Substitutions in a minibinder against ribosomal protein uS10

The target was small ribosomal subunit protein uS10 from Tremblaya princeps.

Target sequence: MRLVLKSFSPRAVQYTAALLCRTIAAAGIGRVCTVPLPMRRRRFDLLRSPHIDKRAMDQMEVRTHKMLIHMPCPTTWLAEELMSADVPAGVAIRVSP

Starting binder sequence: SPEEEELAGLKRIKELIKEIESNKSVGELFKEIAVIAYPAVAEDEGVDEENVDDLSIEEIVELIMEYGGFDAMEMVDYIKHLRSVVKEEVAALQ

A model of the two together, with the target as the first chain:
């Protein structure tokens, strides 16, 4: 089973990963693996007058930090515990088999 | 120029992979992790997953870059980060 964590904050991703990994490890169902995933950058170009300073204002970017938690299939009890975890705002979690 | 930066990044990717593969323990763990990471990238981009178990590290990296839409310098940063994690883990097992 895979948990993909995403956030604009790298600290929030790391905190959430540590929290979830501690919870999974306490359940003792097997090995849990934390795998870094490539960060996504999205750049914004603004159309501006050529007389405005372009170097600072025309290139803005948003960084999405990603991390994968690879784990054995959880028991029903562990799945409920993970769903109730106190995950910080701004962290998206996607679950896949 | 943007083209020169991309070409330099592609060259750097090949150098990194060659260095990673030169150490058997590092190369094996790096590939194992890349095999796990690829399905997550493919699913995130809405691309059908391929079985990559038998592909080389270079081939898996190329798929991640192509389907994930990463430029060469973004991939350089990722490969360096993953190499650091792999080297630390290999050292801990010794």
């Amino acid at each position: 089973m895979r948990l993909v964590l995403k956030s604009f904050s790298p600290r929030a991703v790391q905190y959430t990963a540590a929290l979830l990994c501690r919870t999974i490890a306490a359940a003792g169902i097997g090995r849990v693996c934390t795998v870094p995933l490539p960060m996504r950058r999205r750049r914004f170009d603004l159309l501006r007058s050529p007389h405005i300073d372009k170097r600072a204002m025309d290139q803005m970017e948003v960084r999405t930090h990603k991390m994968l938690i690879h784990m054995p299939c959880p028991t029903t009890w562990l799945a409920e515990e993970l769903m109730s975890a106190d995950v910080p705002a701004g962290v998206a979690i996607r679950v896949s088999p | 120029s943007p083209e020169e930066e991309e070409l330099a990044g592609l060259k750097r990717i090949k150098e990194l992979i060659k260095e990673i593969e030169s150490n058997k323990s590092v190369g094996e763990l790096f590939k194992e992790i890349a095999v796990i990471a690829y399905p997550a990238v493919a699913e995130d981009e809405g691309v059908d997953e391929e079985n990559v178990d038998d592909l080389s590290i270079e081939e898996i990296v190329e798929l991640i870059m192509e389907y994930g839409g990463f430029d060469a310098m973004e991939m350089v940063d990722y490969i360096k980060h993953l190499r650091s994690v792999v080297k630390e883990e290999v050292a801990a097992l010794q």

All structures and binding outcomes here were computed predictions, with no affinity measurements behind them.

The first candidate made the substitutions I33->S + Y78->I in the starting binder. I33, on helix 2, had rested against target V35. Y78, on helix 4, had covered target P36, L37 and P38 and hydrogen-bonded to the P36 backbone. The candidate was a far poorer predicted binder, so the starting design remained the parent, the best design so far. The model could not place the candidate reliably on the target. Both new side chains were smaller and probably gave up packing, but their effects could not be separated.

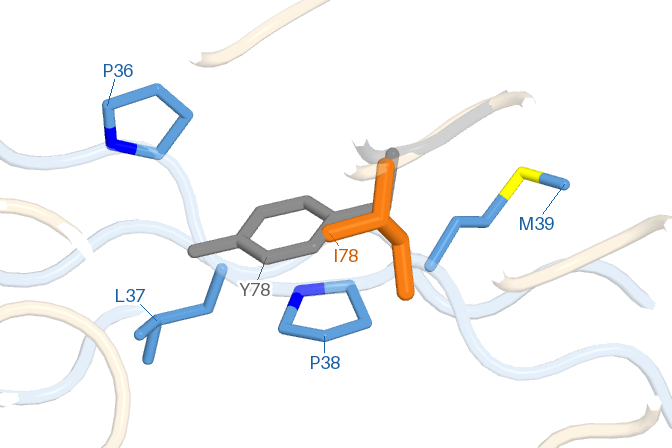
Y78->I is overlaid on the parent's pose, with the old side chain in gray, the new one in orange and target P36, L37, P38 and M39 in blue. Only one of the repeated predictions is pictured each time, with dashes for its possible hydrogen bonds; some don't hold up in repeat predictions, and the text doesn't count them.

Next came D44->E + F70->Y. Binder D44, on helix 2, had formed salt bridges with target K6, K66 and R94, while the loop residue F70 had lain against target P38 and R40. The modelled interaction got stronger, and this candidate became the parent. E44 paired with K6 and K66 and packed along K66, though it no longer bridged to R94. Y70 kept the ring contacts and added hydrogen bonds to the P38 backbone and K66. A longer acid and an added hydroxyl plausibly suited this basic patch, although the pair did not show which mattered.

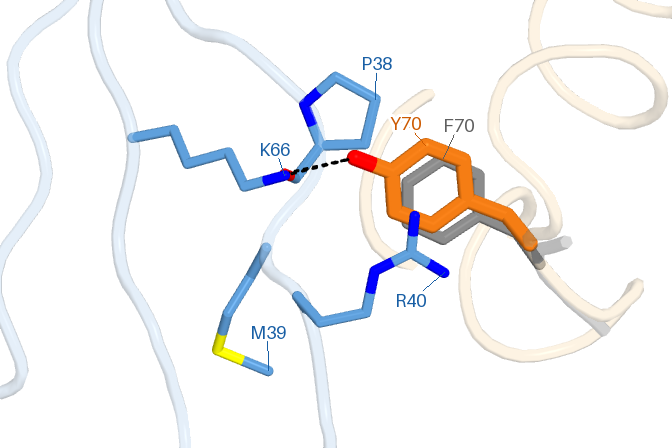
F70->Y is shown with target P38, M39, R40 and K66.

Y78->H put a smaller ring in place of the binder tyrosine that spanned target P36 to P38. This candidate was less likely to bind, by the model, and was dropped. H78 still touched L37 and P38 but lost both the packing and the hydrogen bond at P36, and some binder contacts with target L37 and R41 disappeared elsewhere. Histidine was probably too short to span this stretch.

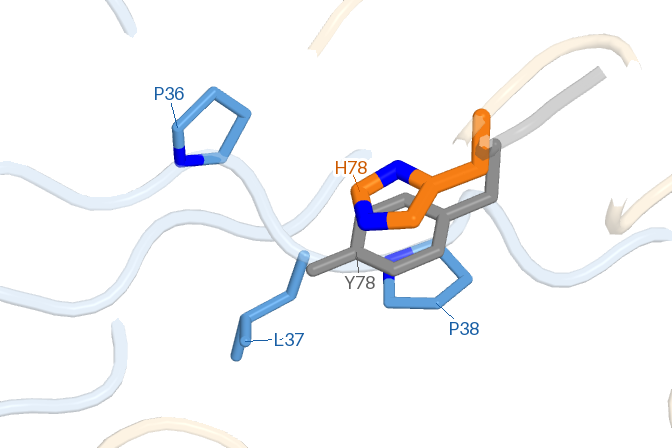
Y78->H is shown with target P36, L37 and P38.

E49->Q + Y78->I neutralized a binder loop residue that had paired with target R2 and removed the ring lying over target P36 to P38. The modelled interaction got much weaker, and the parent was kept. No dependable bound arrangement emerged. Both candidates containing I78 had now behaved this way, which suggested that a branched aliphatic side chain could not replace the tyrosine, though it was never tested alone.

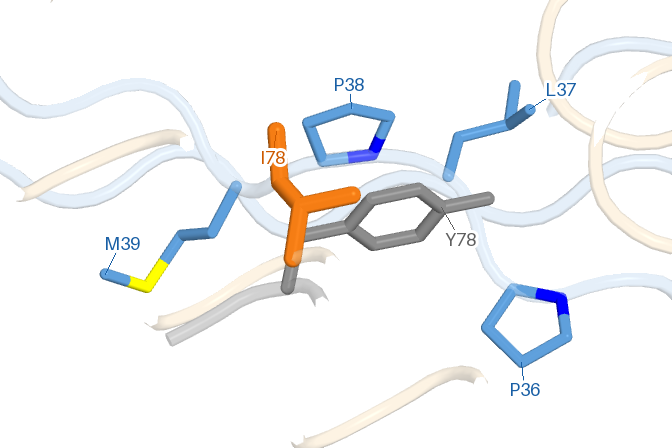
Y78->I is overlaid on the parent's pose beside target P36, L37, P38 and M39.

H81->E changed a helix 4 residue that had leaned on target P36. Predicted binding was about the same, and the parent stayed. E81 also packed against P36, so this contact did not seem to require a ring.

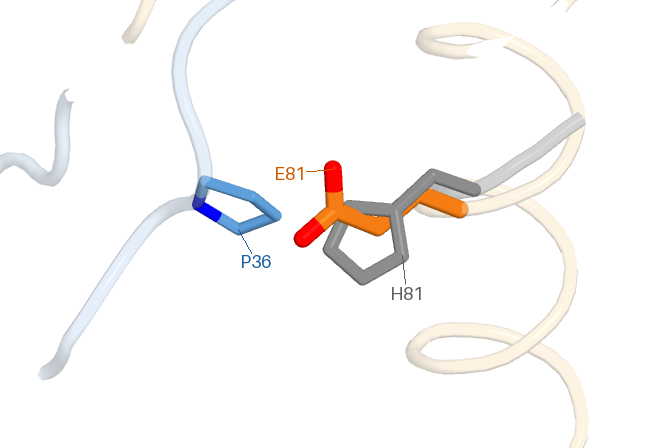
H81->E is shown with target P36.

I33->K replaced the binder isoleucine beside target V35 with a long, positively charged side chain. The result was a far better predicted binder and became the parent. K33 kept the V35 contact and added a hydrogen bond to the backbone of target T34. Binder V41 and V85 gained contacts with target P38 and P36, respectively, while a few others lapsed, including the bond from binder Y70 to target K66. Lysine probably suited the site because its carbon chain could cover valine while its amine reached the strand backbone.

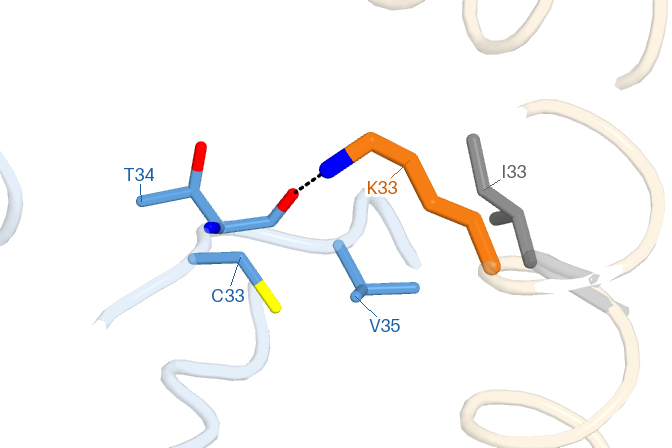
I33->K is shown with target C33, T34 and V35.

H81->S shortened the binder side chain that had touched target P36. By the model, this candidate was about as likely to bind as the parent, and it was not carried forward. S81 only grazed P36. Together with the glutamate result, this implied that position 81 contributed little.

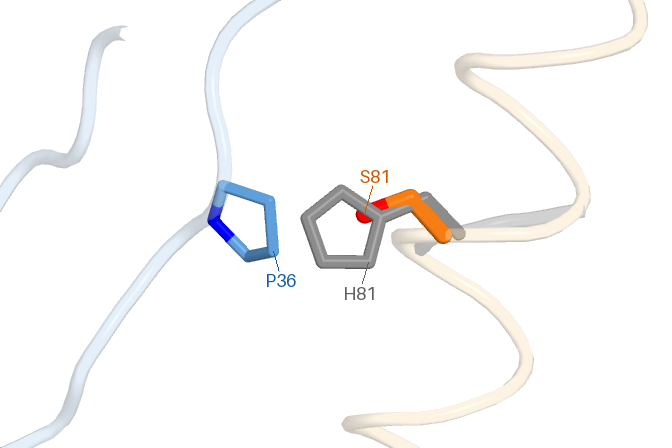
H81->S is shown with target P36.

K33->E + I64->W reversed the charge of the binder lysine at target T34 and V35 and enlarged a helix 3 residue that had only brushed target P38. The candidate was a much poorer predicted binder and was set aside. E33 lost the T34 hydrogen bond and most of the V35 contact, and W64 found no consistent partner on the target. New contacts from binder A40 and E44 did not compensate. Glutamate cannot donate a hydrogen bond to a backbone carbonyl, which offered one explanation, but the bulky tryptophan may also have disturbed the binder.

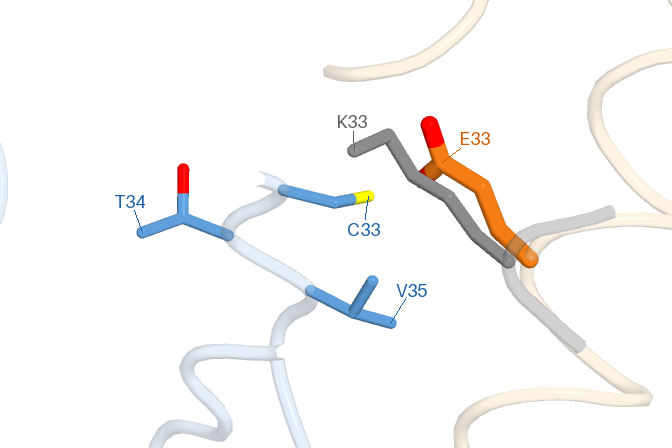
K33->E is shown with target C33, T34 and V35.

I36->L + P39->Q altered helix 2, where I36 had contacted target V35, L68 and H70, and P39 had scarcely reached target R2. The modelled interaction got stronger, and both substitutions entered the parent. L36 sat against target C33, V35 and H70, and Q39 made a backbone hydrogen bond with R2. Binder V41 lost its packing with target P38, and binder E45 its salt bridge with target R40. Leucine may have fitted the strand surface better, or removing proline may have relaxed the helix.

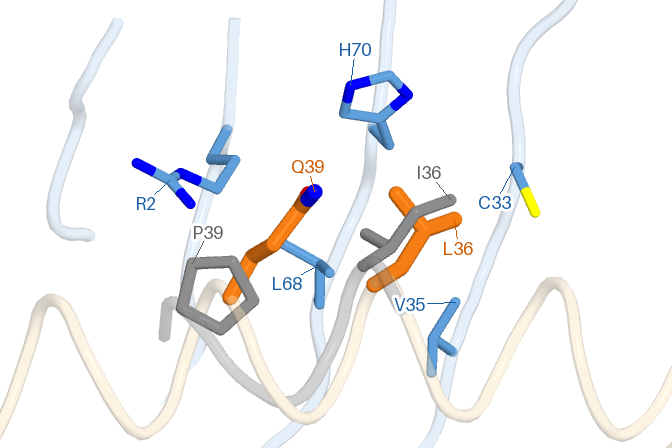
I36->L + P39->Q is shown with target R2, C33, V35, L68 and H70.

L36->I restored isoleucine at the binder position facing target C33, V35 and H70. Predicted binding hardly changed, and the parent kept L36. I36 touched target R2, V35 and L68. Binder Q39 gained a hydrogen bond to R2 as binder E49 lost its salt bridge there. With Q39 present, either hydrophobic isomer appeared adequate.

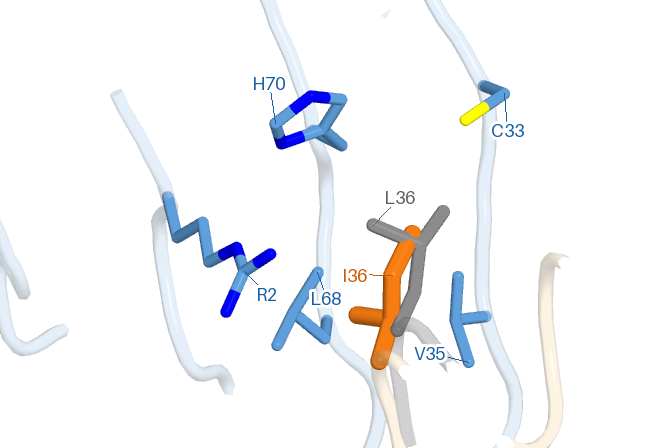
L36->I is shown with target R2, C33, V35, L68 and H70.

Y78->W enlarged the binder ring that had covered target P36 to P38 and bonded to the P36 backbone. The modelled interaction was about as strong as before, so the parent stood. W78 preserved the hydrogen bond and the packing against L37 and P38, though not against P36. A large aromatic side chain with a hydrogen-bond donor seemed to meet the needs of this site.

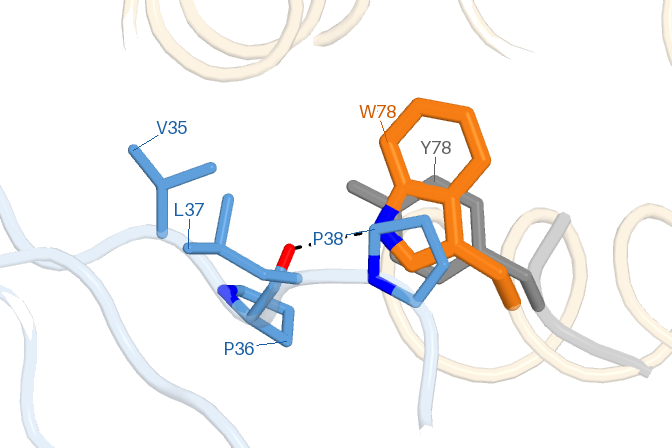
Y78->W is shown with target V35, P36, L37 and P38.

Q39->P + Y78->W combined that same exchange over target P36 to P38 with a return to proline at binder position 39, which had made a backbone hydrogen bond with target R2. This was a comparable predicted binder, and the parent was unchanged. P39 made only marginal contact with R2, while W78 again bonded to the P36 backbone. Reversing either I36->L or P39->Q had now been tolerated, so their joint gain could not be assigned to one of them.

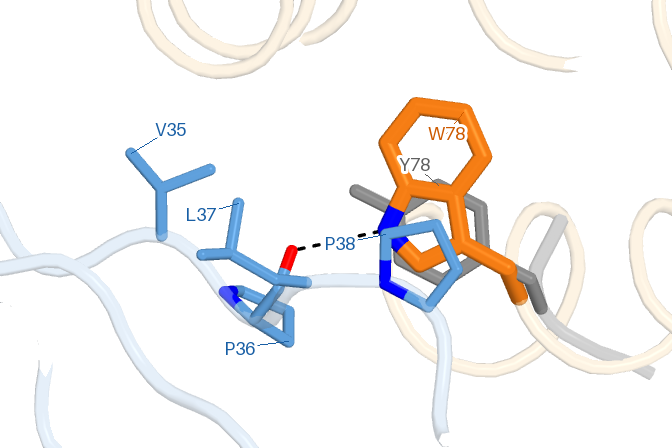
Y78->W is shown in this candidate beside target V35, P36, L37 and P38.

V41->L + Y78->F lengthened a helix 2 residue at the fringe of target P38 and removed the binder hydroxyl that had bonded to the target P36 backbone. The candidate was less likely to bind, by the model, and was not kept. F78 still covered P36, L37 and P38 but made no hydrogen bond, and L41 had no lasting contact with the target. The missing bond was a likely cause, consistent with the histidine and tryptophan results, although a cost from L41 could not be excluded.

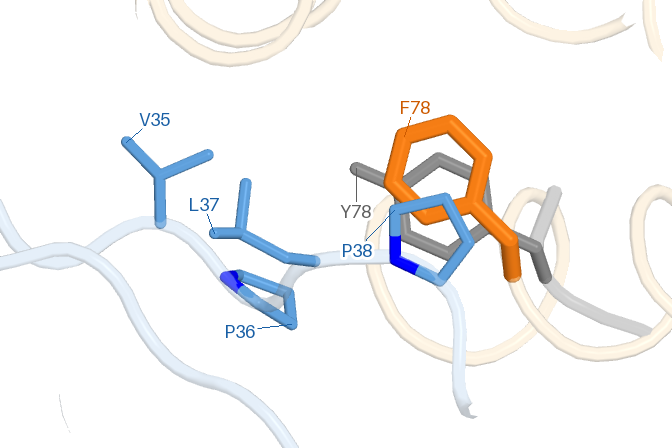
Y78->F is shown with target V35, P36, L37 and P38.

I64->V + E74->D trimmed two binder side chains. I64 had lightly touched target P38, and E74, on helix 4, had paired with target R41. Predicted binding stayed roughly level, and neither substitution was adopted. V64 remained at the edge of P38, and D74 kept the salt bridge, probably because the flexible arginine could accommodate either acid.

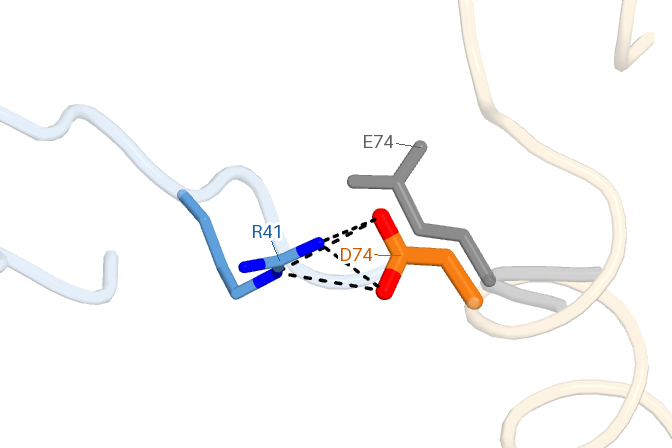
E74->D is shown with target R41.

K33->E + E44->W changed the binder lysine that had engaged target T34 and V35, along with the glutamate that had bridged target K6 and K66. The modelled interaction got far weaker, and the parent was retained. E33 touched V35 without bonding to T34. W44 lay against target K6 and R94 but could form no salt bridges, and binder E43 lost its pairing with R94. The loss of polar contacts at both sites probably outweighed the new packing. Both candidates containing E33 had fared badly, though neither isolated it.

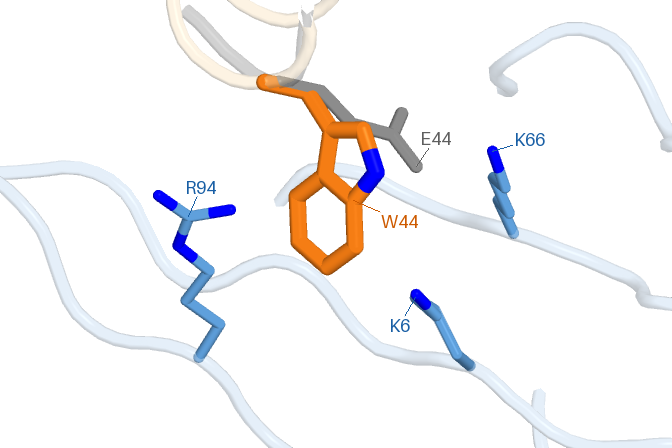
E44->W is shown with target K6, K66 and R94.

In K18->A + E32->H, binder K18 on helix 1 had made no regular contact with the target, while E32 on helix 2 had formed a salt bridge with target R31. The candidate was about equally likely to bind, by the model, and the parent stayed. H32 gave up the bridge and only skimmed target C33. That charge pair, on a target loop, therefore seemed dispensable.

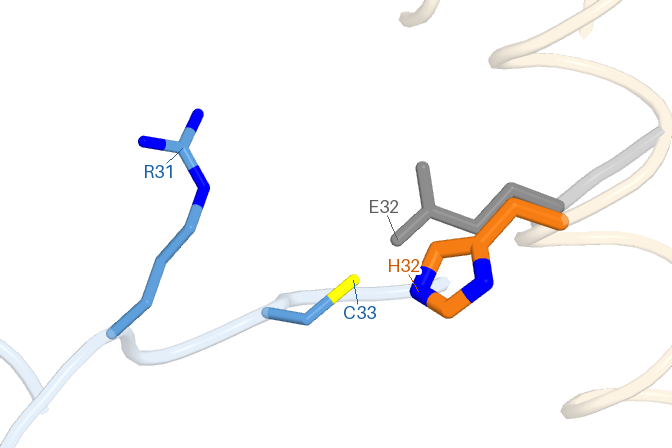
E32->H is shown with target R31 and C33.

Y70->F + Y78->W exchanged two binder aromatics. Y70 had packed against target P38 and R40 and hydrogen-bonded to R40 and the P38 backbone, while Y78 had held target P36 to P38. This was a poorer predicted binder and was discarded. F70 contacted target P38, M39 and R40 without hydrogen bonds, and W78 kept its bond to P36. Since Y78->W alone had been neutral, losing the hydroxyl at position 70 was the likely cause, at least alongside W78. Its bond to P38 had vanished harmlessly in other candidates, so having some polar partner may have mattered more than keeping that one.

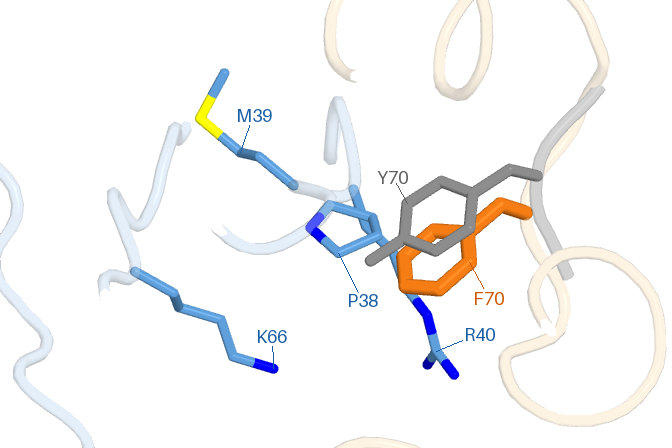
Y70->F is shown with target P38, M39, R40 and K66.

The best design overall was the parent established by I36->L + P39->Q. Relative to the start it carried I33->K + I36->L + P39->Q + D44->E + F70->Y, and it was a far better predicted binder, with a confidently modelled interface.

Final binder sequence: SPEEEELAGLKRIKELIKEIESNKSVGELFKEKAVLAYQAVAEEEGVDEENVDDLSIEEIVELIMEYGGYDAMEMVDYIKHLRSVVKEEVAALQ

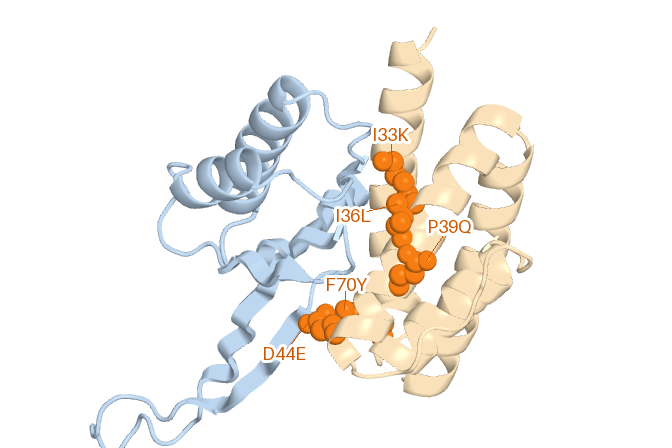
The whole final complex is shown with the target in pale blue, the binder in pale orange and the side chains that differ from the start as orange spheres.

The predictions favored a binder that covered the target stretch from C33 to R40 with side chains able both to pack and to donate hydrogen bonds. That meant lysine at binder position 33 for target T34 and V35, tyrosine or tryptophan at 78 for target P36 to P38, and tyrosine at 70 for target P38 and R40. Leucine or isoleucine at binder position 36 supplied hydrophobic contact around target V35. In the favored designs, acids met the surrounding positive charges, with binder E44 at target K6 and K66, binder E43 at target R94, and either acid at binder position 74 at target R41. Binder positions 32 and 81 tolerated the changes tried.

The predictions disfavored histidine at binder position 78. On the less direct evidence of paired substitutions, they also argued against isoleucine or phenylalanine at 78, serine or glutamate at 33, phenylalanine at 70, and tryptophan in place of the acid at 44.